# Nanobody substitutions against a bacterial nucleotidyl transferase domain protein

The target is a bacterial polymerase nucleotidyl transferase domain-containing protein.

Target sequence: MVSNKNDIIMFLQTHKDEMAQRFGVVSVGLFGSYARGEAREDSDIDIAIEIRSKKKSLGNFLGIRRYLEQQLGKTVDLGIESTLKPLAREMVAKEIIHV

Starting nanobody, numbered sequentially along the chain: QVQLQESGGGLVQAGGSLRLSCAASGRTISDLSNGWYRQAPGKEREFVATIDWGGTTDYADSVKGRFTISRDNAKNTVYLQMNSLKPEDTAVYYCAALDESDEDWFSGFGVNFKYWGQGTQVTVSS

In silico complex, binder last:
Amino acid sequence: MVSNKNDIIMFLQTHKDEMAQRFGVVSVGLFGSYARGEAREDSDIDIAIEIRSKKKSLGNFLGIRRYLEQQLGKTVDLGIESTLKPLAREMVAKEIIHV
Amino acid sequence: QVQLQESGGGLVQAGGSLRLSCAASGRTISDLSNGWYRQAPGKEREFVATIDWGGTTDYADSVKGRFTISRDNAKNTVYLQMNSLKPEDTAVYYCAALDESDEDWFSGFGVNFKYWGQGTQVTVSS
């Protein structure tokens, strides 16, 4: 079970190629309270991704979220970065740590 | 517009089985992706299972191996076969649907189901 920003970043970096090959993930980043160093034990992990257009499906999206939750041991708020509304995207862009 | 109506709930002993049905009208379910969610008293609604329009399924860990989502396009109906039922499965079960060709389902965070049924009660006694 991960407990801080550095644990999460290390996991994402180490498994980035697997996520690309298995799920079509072409970018992944951490944002929110974990990225800001403000997370509590009950905080969700906020992750934004991009997926190849051919792999954008409900089944694949849910598969990615479950994979991340199982590996990280915490609830993951997953979103596709390019689909965020302009204000939310601007706020995420200021703090996101792409791996 | 899509209307969803669940049926098949009821009282069942632990270890027993039920099959829930979700009849759709207004659109053909072959164009849609479907899900089942449940809500126990005093708890938040939780994910149970999905089947996308291409037939790929996904399940919550708590039901994997016991529940099976399926559909019959000829009857325009989605099913949830629930086996080896436990008291913890007691909840109102909701059928949900979305259209993957609409960008709304993945806009923002999580998955945004657009259409919901009214729910059917499942009660599992020990």

Every structure and binding effect described here is computed rather than measured.

Variant 1. V111->P, in the nanobody's CDR3, scores far above the starting design. The starting design has no reliable placement on the target, whereas this variant docks with P111 against target L58. Proline restricts the backbone, so it may steady the loop while offering the leucine a nonpolar ring. This variant becomes the parent, the best design so far and the base for further substitutions.

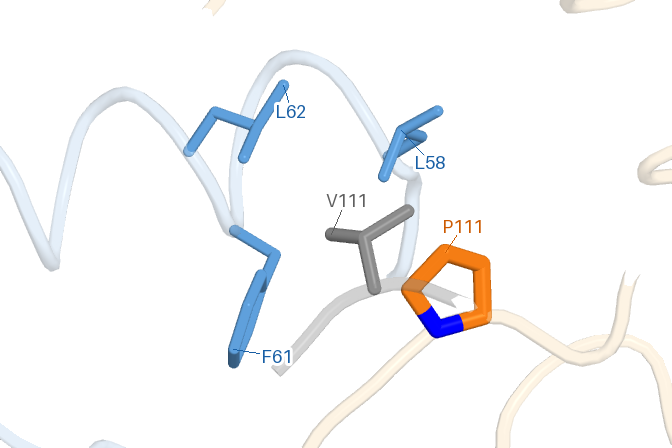
V111->P is shown near target L58, F61 and L62, with the old side chain gray, the new one orange and target residues blue. These views use one predicted model apiece and draw its polar contacts as dashes; a bond that most other predictions lack is treated as absent in the text.

Variant 2. S107->R/G108->R, in CDR3, is predicted to be very harmful, and the parent stays. In the parent, S107 only grazes target T83, while the G108 backbone hydrogen-bonds to target I80 and T83. With the arginines, no dependable complex emerges. Bulk or positive charge may be responsible, but the two substitutions cannot be judged separately.

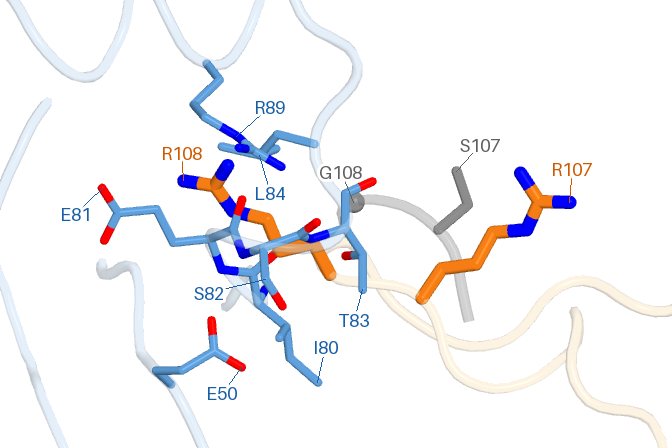
S107->R/G108->R is laid onto the parent's pose near target I80, E81, T83 and R89.

Variant 3. F109->L, in CDR3, is predicted to diminish binding sharply and is dropped. The parent's phenylalanine lies on a nonpolar patch formed by target F31, L78, G79 and L84, whereas the variant's placement is uncertain. Leucine is also hydrophobic, which suggests that the ring's size and flat shape matter here.

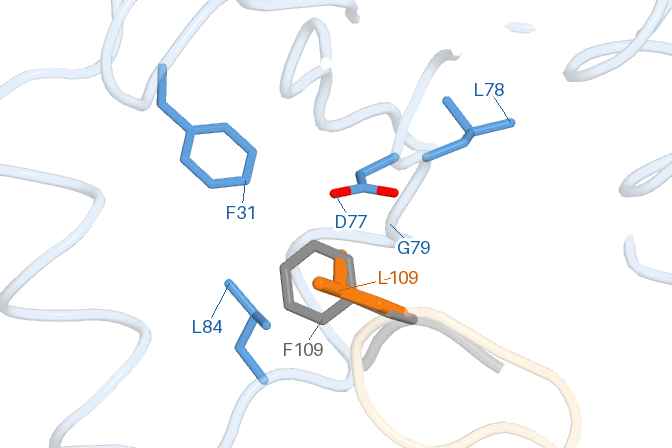
F109->L is shown with target F31, D77, L78, G79 and L84.

Variant 4. With G108->Y in CDR3, the design scores far below the parent, so glycine stays. G108 hydrogen-bonds through its main chain to the main chain of target I80 and T83, and the tyrosine variant cannot be placed reliably. Such a close approach between backbones probably leaves little room for a side chain.

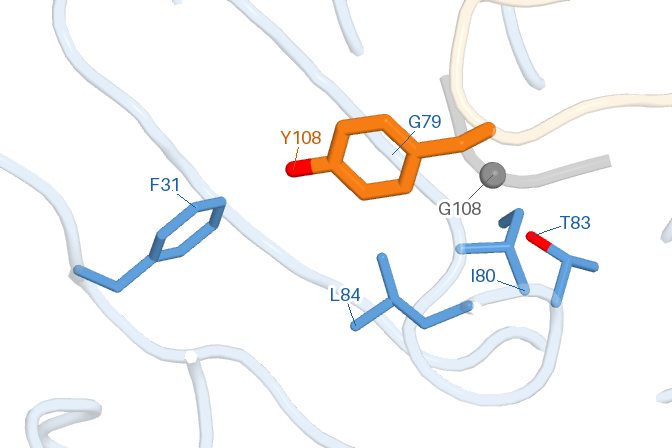
G108->Y is shown with target F31, G79, I80, T83 and L84.

Variant 5. T56->I, in CDR2, is predicted to be helpful and is carried forward. Threonine only skims target G59 and R66, whereas isoleucine rests against G59. A glycine in a helix leaves the surface exposed, and a larger nonpolar side chain plausibly covers it better.

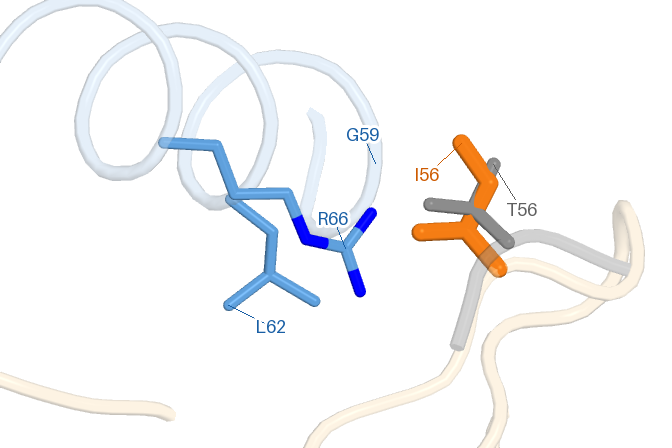
T56->I is shown beside target G59, L62 and R66.

Variant 6. L98->F, in CDR3, is predicted to boost binding and joins the parent. L98 makes no consistent contact with the target, but F98 reaches target L58. The larger ring probably buries more of that hydrophobic helix residue.

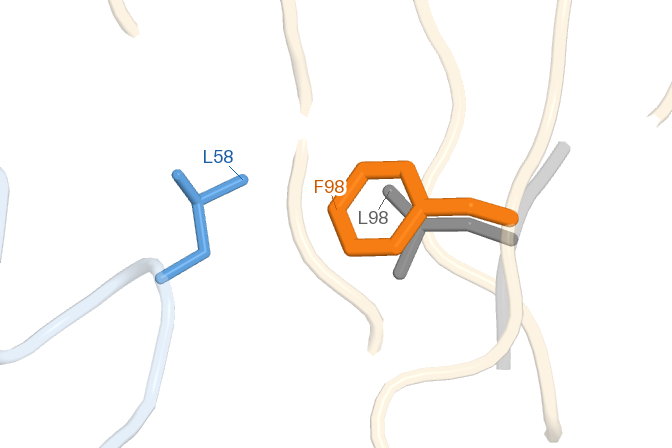
L98->F is shown beside target L58.

Variant 7. P111->G, in CDR3, scores far below the parent, which keeps its proline. P111 touches target L58, and with glycine the model finds no convincing arrangement. Both valine and glycine fare much worse than proline, consistent with a need for its rigidity or the particular fit of its ring.

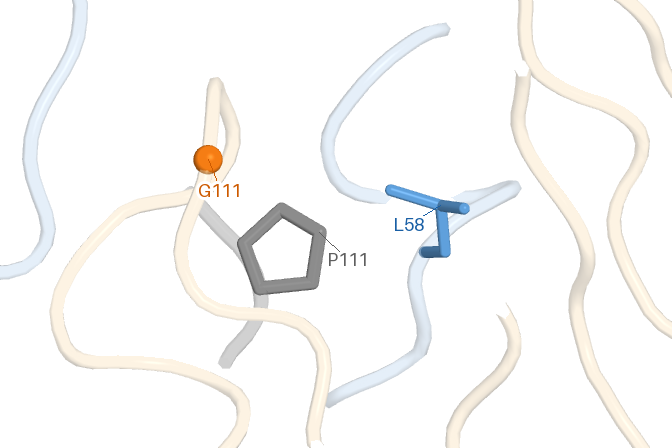
P111->G is laid onto the parent's pose beside target L58.

Variant 8. F109->W, in CDR3, is predicted to be harmful and is set aside. In this parent, phenylalanine contacts target F31, D77, L78, G79 and L84, while tryptophan retains only G79 and L84. Since the smaller leucine also loses, the patch seems to select for shape as well as hydrophobicity.

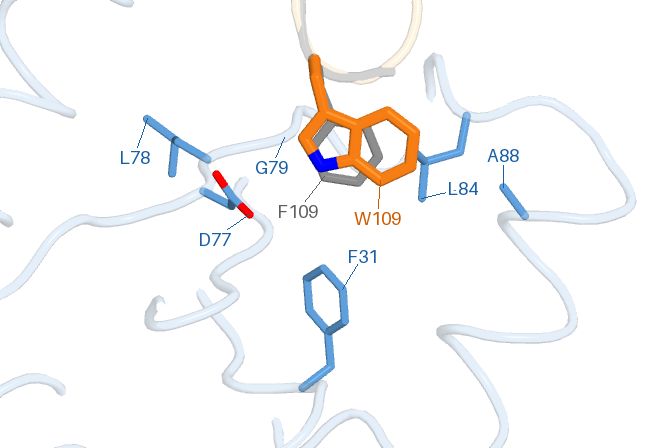
F109->W is shown with target F31, D77, L78, G79, L84 and A88.

Variant 9. The CDR3 substitution W105->Q is predicted to diminish binding greatly and is not kept. Tryptophan spreads across target K56, S57 and L58, where a loop meets a helix. The glutamine variant has no trustworthy docking, probably because a flexible polar side chain cannot replace that broad aromatic surface.

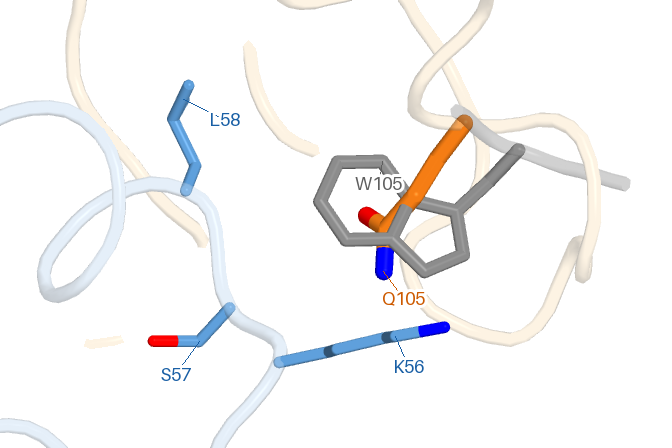
W105->Q is shown beside target K56, S57 and L58.

Variant 10. T50->L/S107->E, in CDR2 and CDR3 respectively, scores above the parent and replaces it. T50 merely brushes target L58 and L62, whereas L50 settles against L58. Likewise, the faint contacts of S107 with target T83 and K85 give way to E107 lying against K85. Added nonpolar burial and a negative charge near lysine could each help, but neither substitution is tested alone.

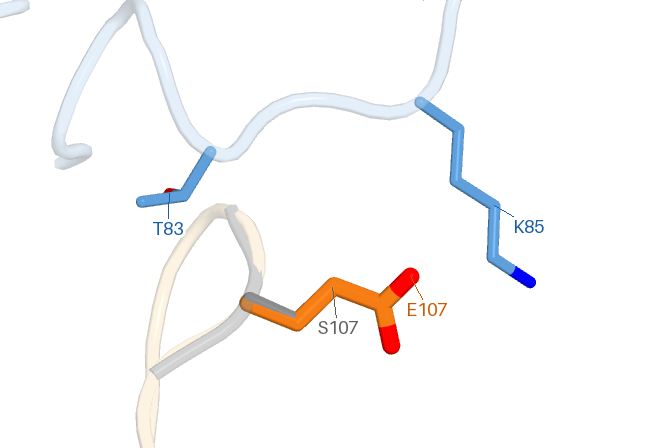
S107->E is shown beside target T83 and K85.

Variant 11. D58->L/F106->L, in CDR2 and CDR3 respectively, is predicted to be strongly harmful and is discarded. In the parent, nanobody D58 touches target L62 and forms a salt bridge with target R65, while nanobody F106 nestles against target F61, I80 and T83. The variant gives no reliable complex, and this pair cannot tell us whether the lost charge or the lost ring matters more.

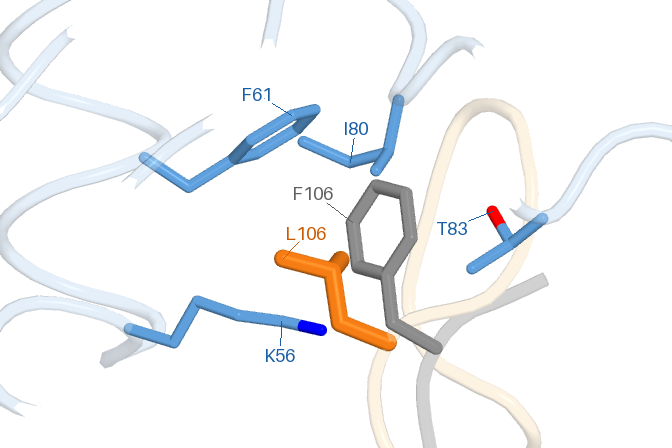
F106->L is shown with target K56, F61, I80 and T83.

Variant 12. D58->Q, in CDR2, scores below the parent, so aspartate remains. Glutamine still touches target L62, but the salt bridge with target R65 becomes a hydrogen bond. Nanobody D52 and I56 also lose their respective contacts with target L58 and G59. The charge pair may therefore help hold CDR2 against the helix.

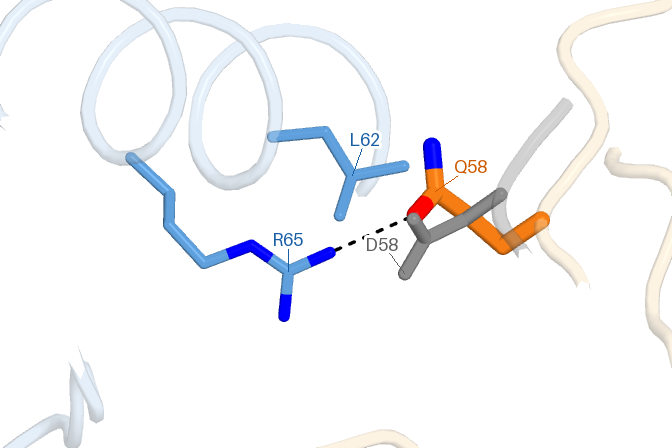
D58->Q is shown beside target L62 and R65.

Variant 13. E100->R, in CDR3, is predicted to diminish binding, leaving the parent unchanged. Glutamate lies against target L58 and hydrogen-bonds to its backbone, whereas arginine makes no lasting target contact. A carboxylate can accept a hydrogen bond from a backbone amide and arginine's side chain cannot, which may explain the loss.

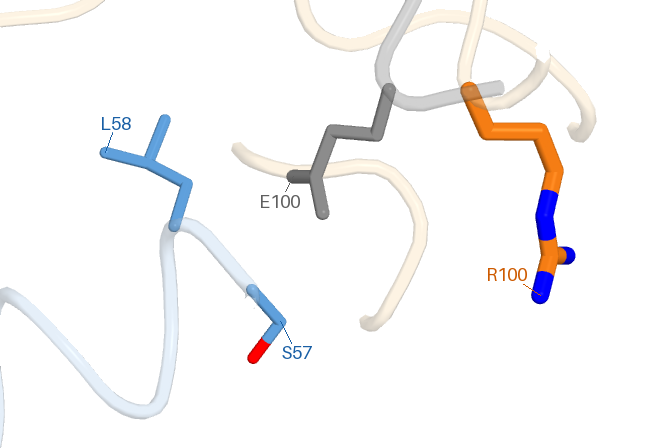
E100->R is shown beside target S57 and L58.

Variant 14. With F106->S in CDR3, the design scores far below the parent and is dropped. The ring that meets target F61, I80 and T83 is gone, and the nanobody's position becomes uncertain. Serine is probably too small and polar for this largely hydrophobic site.

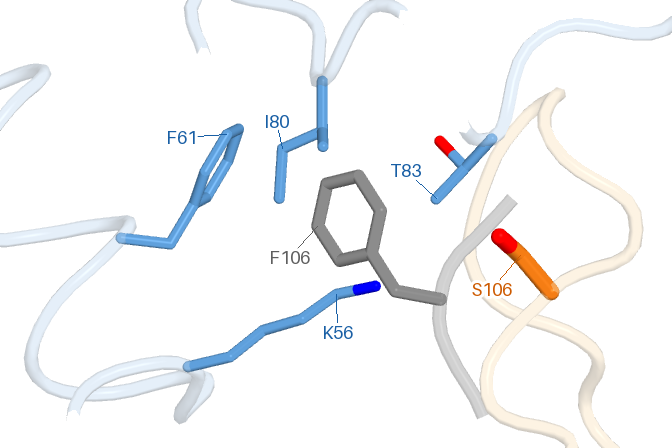
F106->S is laid onto the parent's pose near target K56, F61, I80 and T83.

Variant 15. F106->L, now on its own, is predicted to be very harmful, so phenylalanine stays. Leucine still reaches target F61 and I80, trading T83 for K56. Elsewhere, nanobody I56, E100 and E107 lose their packing against target G59, L58 and K85 respectively, although the nanobody T57 backbone gains a hydrogen bond to target R66. The ring may thus help seat the whole interface. This substitution could account for the drop in variant 11, leaving the effect of D58->L unknown.

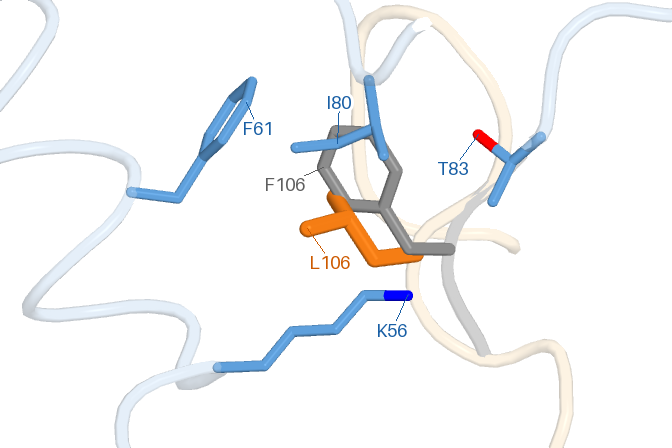
F106->L is shown beside target K56, F61, I80 and T83.

Variant 16. G108->T, in CDR3, is predicted to diminish binding severely and is not adopted. Its backbone keeps a hydrogen bond to target T83 but loses the main-chain pairing with target I80 and T83. Nanobody F109 also parts from target L84, and a new salt bridge between nanobody E107 and target K85 does not compensate. Every variant replacing G108 fares much worse, suggesting that the pairing needs glycine's small size or backbone freedom.

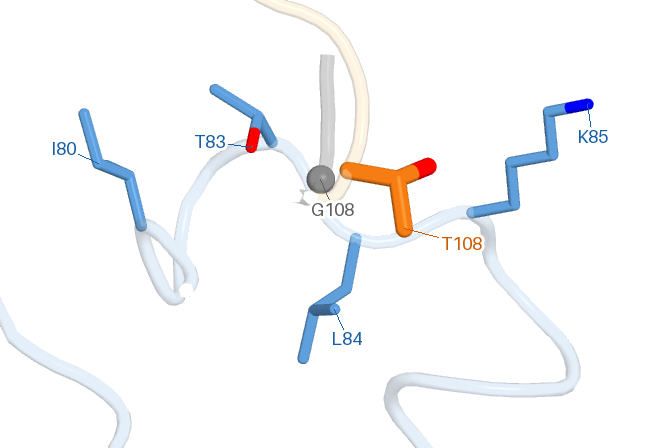
G108->T is shown with target I80, T83, L84 and K85.

The best design carries T50->L/T56->I/L98->F/S107->E/V111->P. It scores far above the start, and its interface is predicted with confidence.

Final sequence: QVQLQESGGGLVQAGGSLRLSCAASGRTISDLSNGWYRQAPGKEREFVALIDWGGITDYADSVKGRFTISRDNAKNTVYLQMNSLKPEDTAVYYCAAFDESDEDWFEGFGPNFKYWGQGTQVTVSS

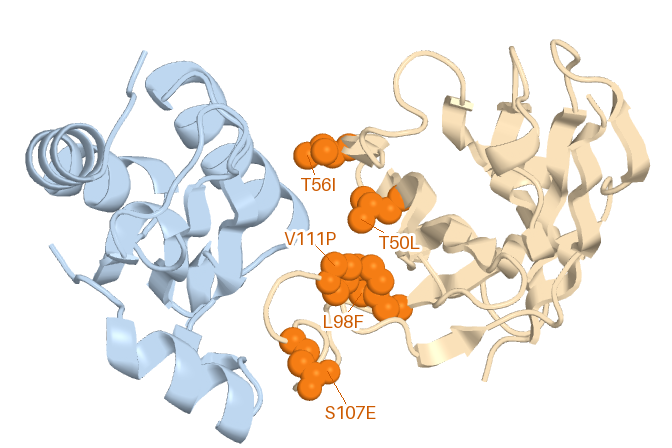
The whole final complex shows the target in pale blue and the nanobody in pale orange, with side chains that differ from the start as orange spheres.

The predictions favor a binder whose CDR3 presents well-fitted aromatic rings: W105 across target K56, S57 and L58; F106 against target F61, I80 and T83; and F109 on target F31, L78, G79 and L84. Between the phenylalanines, they favor G108, whose backbone pairs with that of target I80 and T83.

They also favor nonpolar cover for the target helix, with nanobody F98 and possibly L50 on target L58, and nanobody I56 on target G59. Proline is preferred at nanobody position 111, perhaps for loop shape, since it is not among the final design's main contacts. Acidic nanobody residues complete the interface: D58 pairs with target R65, and E100 bonds to the backbone of target L58. Nanobody D52 and E107 touch target L58 and K85 respectively, but their individual value is untested.

The changes to avoid, by these predictions, are shrinking the aromatics at nanobody positions 105, 106 and 109, enlarging F109 to tryptophan, giving G108 a side chain, loosening P111 to glycine, neutralizing D58 and reversing the charge of E100.